# A minibinder against a Rhodobacterales HTH cro/C1-type protein

The binder covered a mostly helical surface of its target, an HTH cro/C1-type domain-containing protein from Rhodobacterales. This surface combined small and aromatic residues with polar and positively charged ones. The binder had 68 residues and met it with two helices and their connecting loop.

Target sequence: MSTDKTTYSMILCSLMSQSCGQQEIKQKDFFQESGIATGTWSRIMRGQAHFQIEDVRSACRILNCSVGELTSKADRMQVQLDKKEGVKVVSKEDLKSEGSPAGALIAGAALAFLLLRLSK

Starting binder sequence: MSRSERRRAEIERLLREIERLAEEINELYYAIADMDDDDEDAQEKNARIWDLQQQVLKLGEKVIDLED

All structures were computed, and effects on binding were inferred from those models rather than measured. Each step made replacements in the working design, the best binder up to that point, and was compared with it.

## The second helix

Step 1 made V56A and V63E. The binder's Val56 had rested on target Ala109, and Val63 on target Phe113. The predicted effect on binding was a large reduction. Ala56 hardly reached Ala109, while Glu63 traded the aromatic contact for a salt bridge with target Arg117. Backbone hydrogen bonds to target Gln27 and Gly108 also disappeared. The new charge pair apparently could not make up for the lost nonpolar packing.

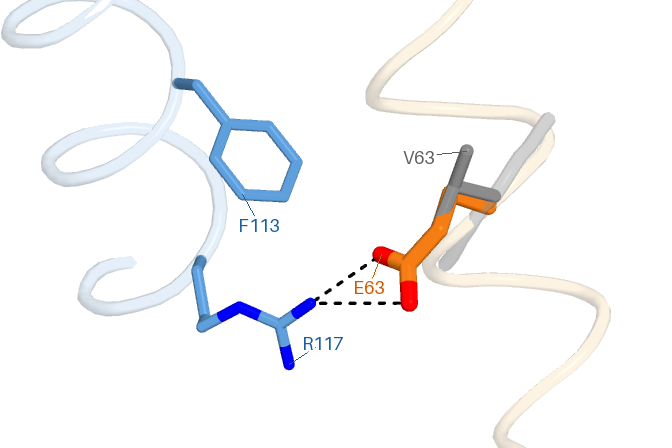
V63E near target Phe113 and Arg117, with the old side chain gray, the new one orange and target residues blue. In every panel, a dashed line is a polar contact in that particular model; only those that persist from model to model count as bonds in the text.

Step 2 introduced A47S and L57I. The binder's Ala47 had made a backbone hydrogen bond to target Gln27, and Leu57 had touched target Gln18 and Ala112. This variant was predicted to bind better and became the working design. Ser47 kept the backbone bond and added another to Gln27, while Ile57 settled against target Ser17 and Gln18. Binder Gln54 lost its bond to the Ser17 side chain. Either the added hydroxyl or the reshaped packing could have supplied the gain.

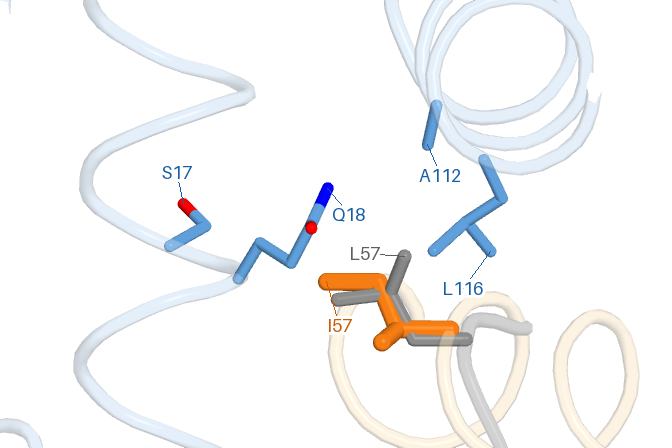
L57I with target Ser17, Gln18, Ala112 and Leu116.

## The connecting loop and polar contacts

Step 3 combined M35L and E61R. Met35, in the binder's loop, had no lasting target contact, and Glu61 lay against target Leu116. Predicted binding was preserved, and the working design stayed. Leu35 likewise stayed clear of the target. Arg61 retained Leu116 and hydrogen-bonded to the backbone of target Gln18, a bond that may have been too exposed to water to add much.

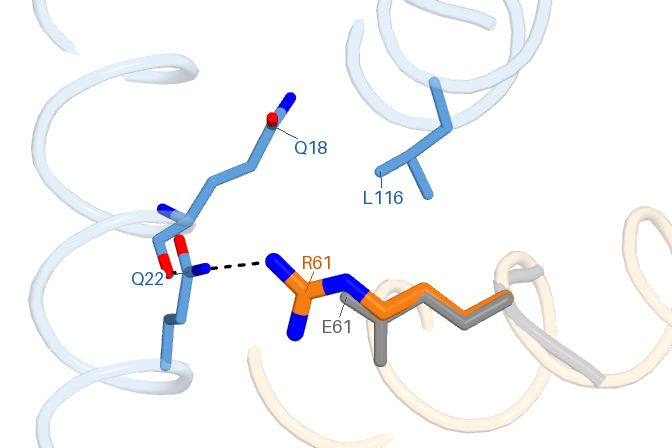
E61R with target Gln18, Gln22 and Leu116.

Step 4 paired N46Q with E61R. The binder's Asn46 had hydrogen-bonded to target Ser42, and Glu61 had touched target Leu116. The pair was computed to be affinity-neutral and was not kept. The longer Gln46 touched Ser42 without the bond, and Arg61 met target Gln22 and Leu116. Binder Ile57 gained Leu116, while Gln53 lost a backbone bond to target Ala109. These small shifts may have cancelled out.

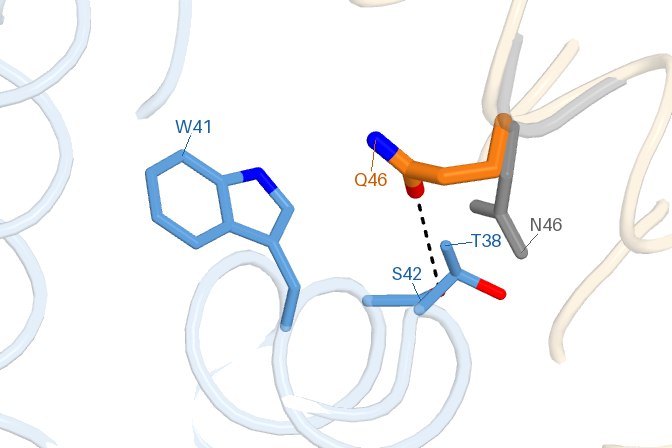
N46Q with target Thr38, Trp41 and Ser42.

Step 5 made I32V and D37A. The binder's Ile32 had grazed target Ser42 and Arg46, while Asp37 had sat against target Gly39 and formed a salt bridge with Arg43. Predicted binding went down. Val32 leaned on Arg46, but Ala37 only brushed its former partners. Removal of the charge pair was a plausible cause, though the two replacements were not separated.

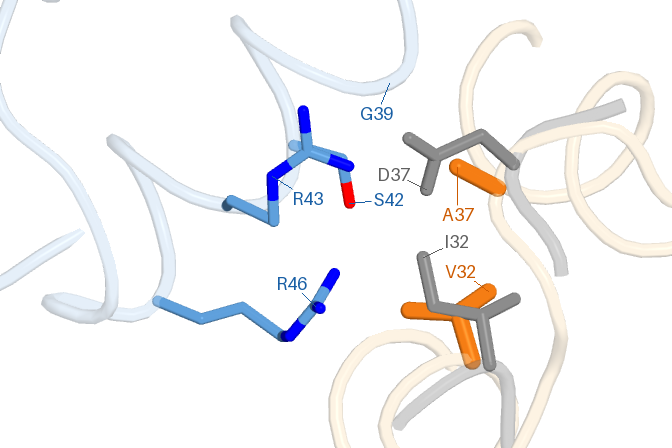
D37A and I32V with target Gly39, Ser42, Arg43 and Arg46.

Step 6 tried D36L with E61R. The binder's Asp36 had no stable target contact, and Glu61 had rested on target Leu116. Modelled binding was essentially unchanged, so neither was carried forward. Leu36 found no partner, and Arg61 again touched target Gln22 and Leu116. Position 61 seemed indifferent to the sign of its charge.

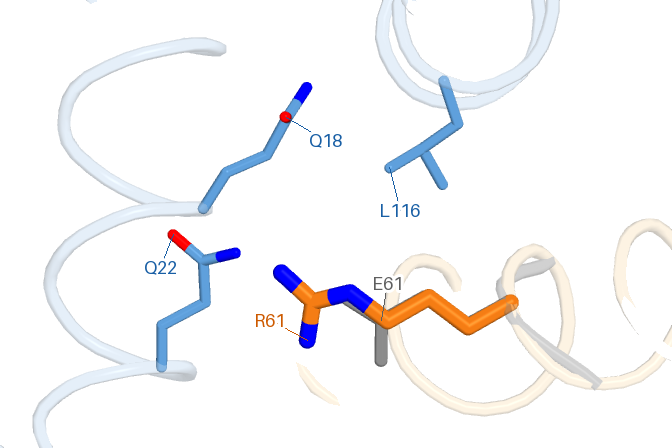
E61R beside target Gln18, Gln22 and Leu116.

Step 7 combined D36L, at that same free loop position, with N46D, which replaced the binder asparagine bonded to target Ser42. The computed effect was a large reduction in binding. Leu36 remained unengaged, Asp46 only skimmed target Gln27, Thr38 and Ser42, and binder Ser47 lost its backbone bond to Gln27. Since D36L had been tolerated in step 6, suspicion fell on Asp46. Glutamine had also given up the Ser42 bond without evident cost, so the negative charge was the likelier problem.

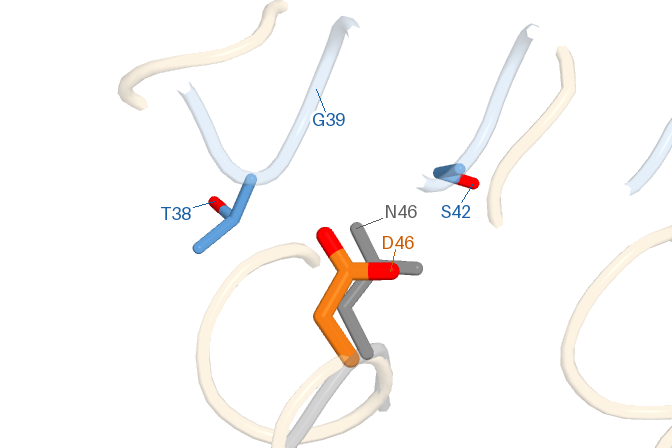
N46D with target Thr38, Gly39 and Ser42.

## The surface around target Gly108 and Ala109

Step 8 introduced Q53M and E61Q. The binder's Gln53 had touched target Gly108 and hydrogen-bonded to the backbones of Gly108 and Ala109, while Glu61 had touched target Leu116. The variant was expected to bind better and became the working design. Met53 lay across Gly108 and Ala109, Gln61 largely withdrew from Leu116, and binder Ile57 picked up that contact. A flexible, nonpolar methionine plausibly suited these small residues, although E61Q may have contributed.

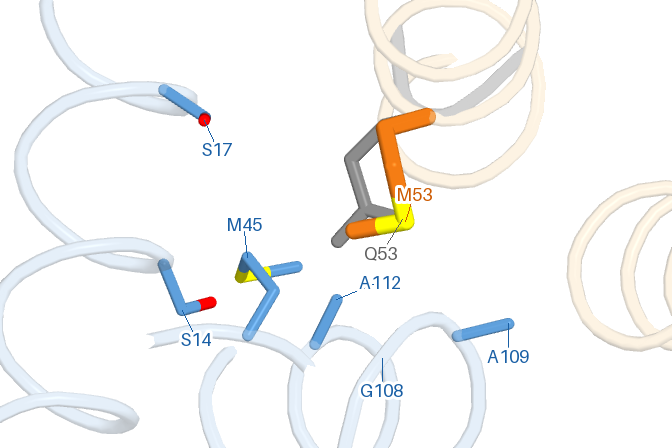
Q53M with target Ser14, Ser17, Met45, Gly108, Ala109 and Ala112.

Step 9 made Y29I and M53T. The binder's Tyr29 had rested on target Met45 and Arg46, and Met53 on target Gly108 and Ala109. Predicted binding was severely impaired. Ile29 kept only Arg46, and Thr53 just grazed target Ser17. Binder Ile25 and Ala33 gained contacts, but hydrogen bonds to target Ser42 and Gln27 vanished. Both shorter, branched side chains probably left surface uncovered.

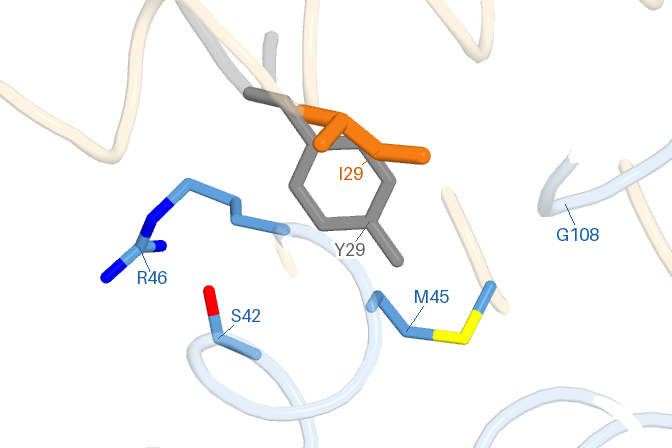
Y29I with target Ser42, Met45, Arg46 and Gly108.

Step 10 paired L15E with M53S. The binder's Leu15 had lain against target Phe113, and Met53 over target Gly108 and Ala109. The pair was modelled as strongly affinity-reducing. Glu15 scarcely reached target Phe113 and Arg117, Ser53 held no contact, and binder Ile57 left target Leu116. Putting polar groups at two nonpolar contacts likely weakened both.

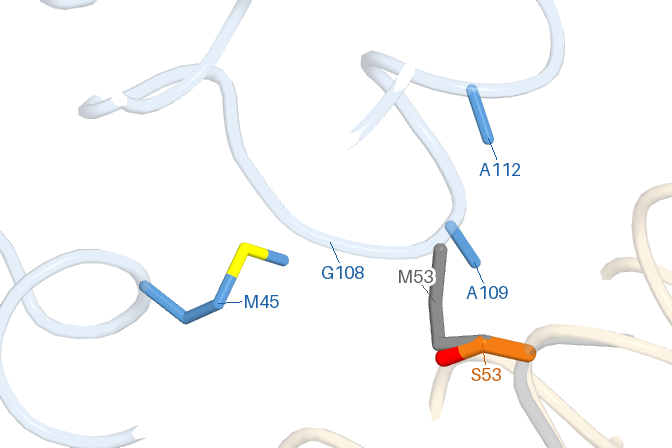
M53S with target Met45, Gly108, Ala109 and Ala112.

Step 11 combined M53R and I64V. The binder's Met53 had covered target Gly108 and Ala109, and Ile64 had touched target Leu116, Arg117 and Lys120. Expected binding went down. Val64 kept the same partners. Arg53 touched target Met45 and hydrogen-bonded to Ser14 and the Gly108 backbone, but no longer covered Ala109. Those bonds may not have repaid the cost of drawing a charge out of water.

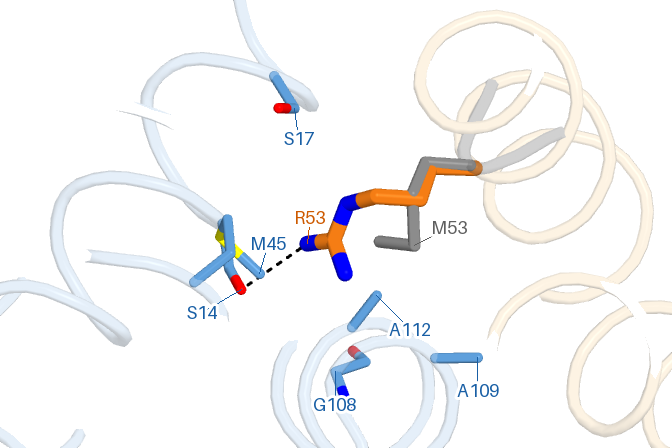
M53R with target Ser14, Ser17, Met45, Gly108, Ala109 and Ala112.

Step 12 tried Y29M and G60F. The binder's Tyr29 had touched target Met45 and Arg46, while Gly60 had only slight contact with target Phe113 and Leu116. Binding deteriorated in the prediction. Met29 retained just Arg46, with binder Ile49 taking up Met45. Phe60 pressed against Phe113 and Leu116, but binder Leu15 and Val63 lost Phe113, and Ile64 lost target Arg117. The added ring may have crowded out its neighbours.

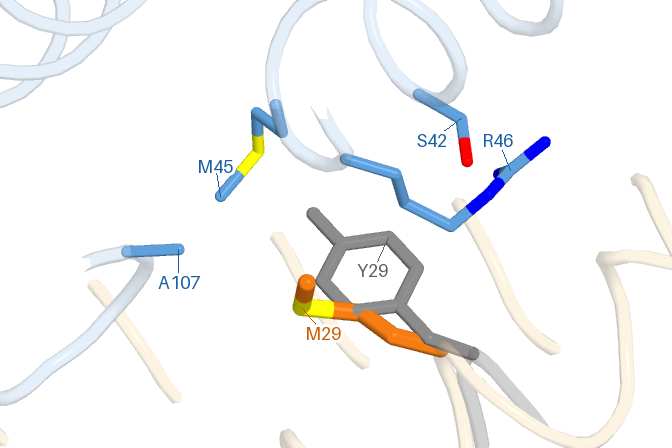
Y29M with target Ser42, Met45, Arg46 and Ala107.

Step 13 made I32V and M53F. The binder's Ile32 had brushed target Ser42 and Arg46, and Met53 had lain on target Gly108 and Ala109. The predicted effect was a reduction in binding. Val32 remained marginal, while Phe53 met target Met45, Gly108 and Ala112 but not Ala109. A rigid ring perhaps fitted less well than methionine, although I32V, shared with step 5, could not be excluded.

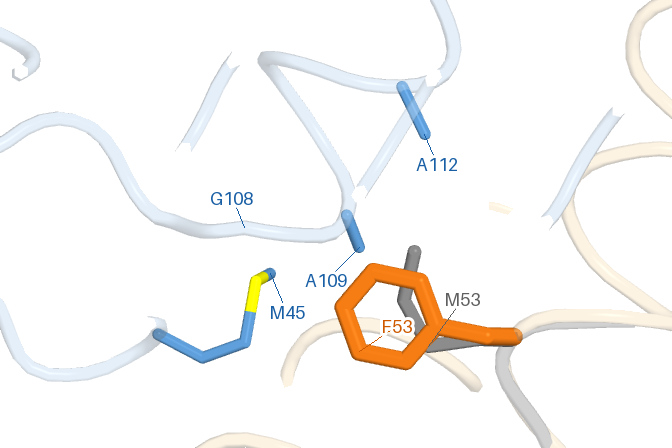
M53F with target Met45, Gly108, Ala109 and Ala112.

Step 14 introduced I25N and Y29L. The binder's Ile25 had grazed target Ala109, and Tyr29 had rested on target Met45 and Arg46. The variant showed no predicted gain or loss and was set aside. Asn25 touched Ala109 and bonded to its backbone. Leu29 kept both partners, added target Ser42 and made a backbone hydrogen bond to Arg46. Binder Ala22 and Ala33 also gained contacts, but losses at target Gly39, Phe113 and Arg117 seemingly offset these additions.

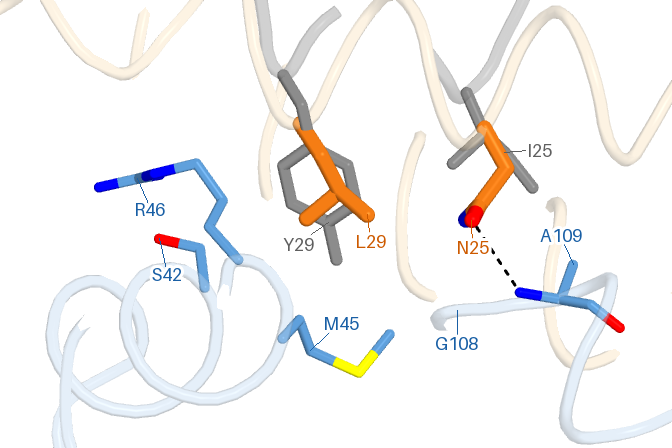
Y29L and I25N with target Ser42, Met45, Arg46, Gly108 and Ala109.

## The target's C-terminal stretch and Arg43 patch

Step 15 paired V56Y with I64T. The binder's Val56 had sat against target Ala109, and Ile64 against target Leu116, Arg117 and Lys120. Modelled binding was heavily impaired. The binder could not be placed reliably, so no new contacts could be read. Tyrosine may have been too bulky, or threonine too polar, but this remained conjecture.

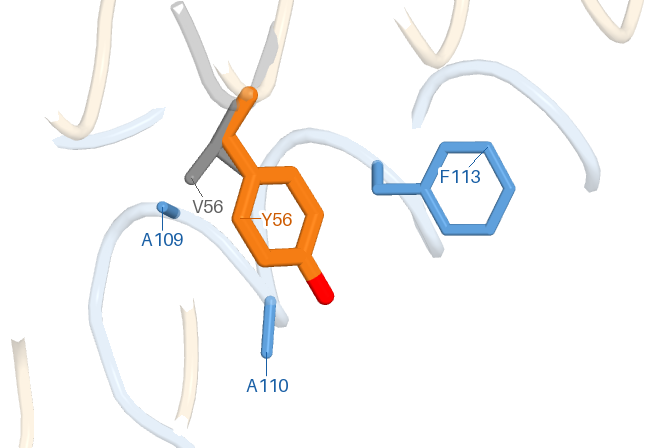
V56Y with target Ala109, Ala110 and Phe113.

Step 16 combined R3E and I64V. The binder's Arg3 had no persistent target contact, and Ile64 had touched target Leu116, Arg117 and Lys120. The pair was predicted to be affinity-neutral and was not adopted. Glu3 stayed unengaged and Val64 preserved its position's contacts, though binder Ile57 lost Leu116. Valine thus seemed adequate here, pointing to M53R as the likelier liability in step 11.

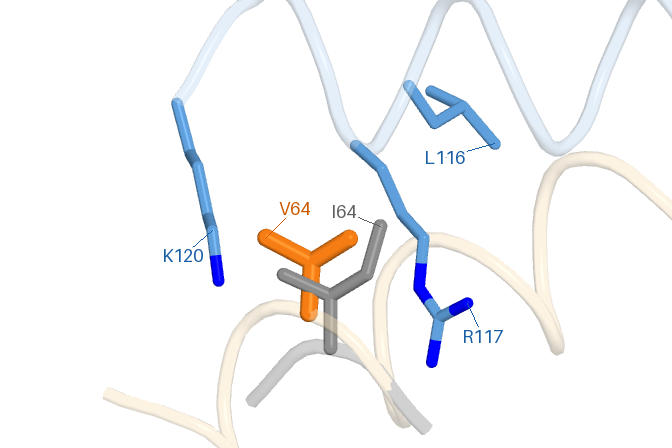
I64V with target Leu116, Arg117 and Lys120.

Step 17 made A33V and D37F. The binder's Ala33 had skimmed target Arg46, while Asp37 had touched target Gly39 and paired with Arg43. Computed binding fell sharply. Val33 only brushed target Arg46 and Gln48. Phe37 kept Gly39 but could not form the salt bridge, and binder Asp51 lost its bond to target Gln27. As in step 5, the decline was consistent with a need for an acid opposite Arg43.

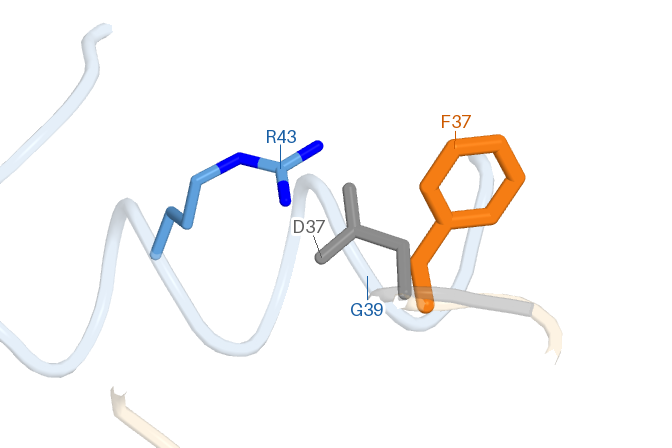
D37F with target Gly39 and Arg43.

## What the target wanted

The best design came from step 8 and carried A47S, Q53M, L57I and E61Q. It was predicted to bind far better than the starting binder, with a confidently modelled interface.

Final binder sequence: MSRSERRRAEIERLLREIERLAEEINELYYAIADMDDDDEDAQEKNSRIWDLMQQVIKLGQKVIDLED

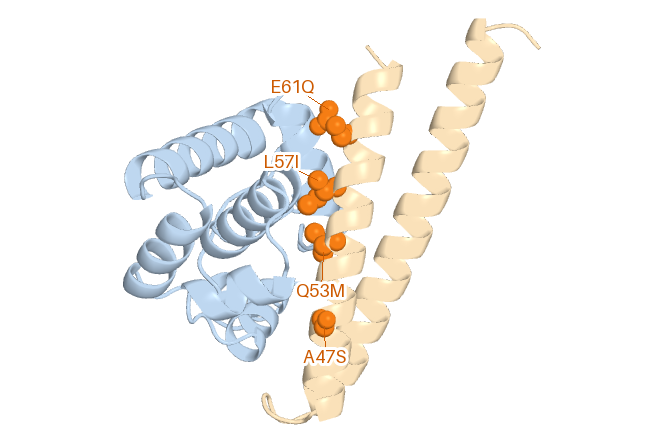
The final complex, with the target pale blue, the binder pale orange and side chains that differ from the start as orange spheres.

The predictions favored nonpolar cover along the target's C-terminal stretch: binder Met53 and Val56 over Gly108 and Ala109, binder Leu15, Ile18 and Val63 around Phe113, and isoleucine or valine at binder position 64. Binder Ile57 spanned target Ser17, Gln18 and Leu116. Binder Trp50, never replaced, sat among target Cys20, Gln27, Phe30, Phe31 and Trp41. At binder position 29, tyrosine, or leucine alongside Asn25, maintained contact with target Met45 and Arg46.

The favored polar contacts were binder Asp37 with target Arg43, a neutral amide at binder position 46 beside target Ser42, and binder Ser47 and Asp51 with target Gln27. Binder Glu67 and Asp68, both untested, paired with target Arg117 and Lys120.

Binder positions 3, 35, 36 and 61 appeared tolerant. The predictions argued against acids at binder positions 15, 46 and 63, removing the acid at 37, adding bulk at 56 or 60, and small polar, charged or aromatic substitutes for Met53. Because replacements always came in pairs, each preference remained an inference.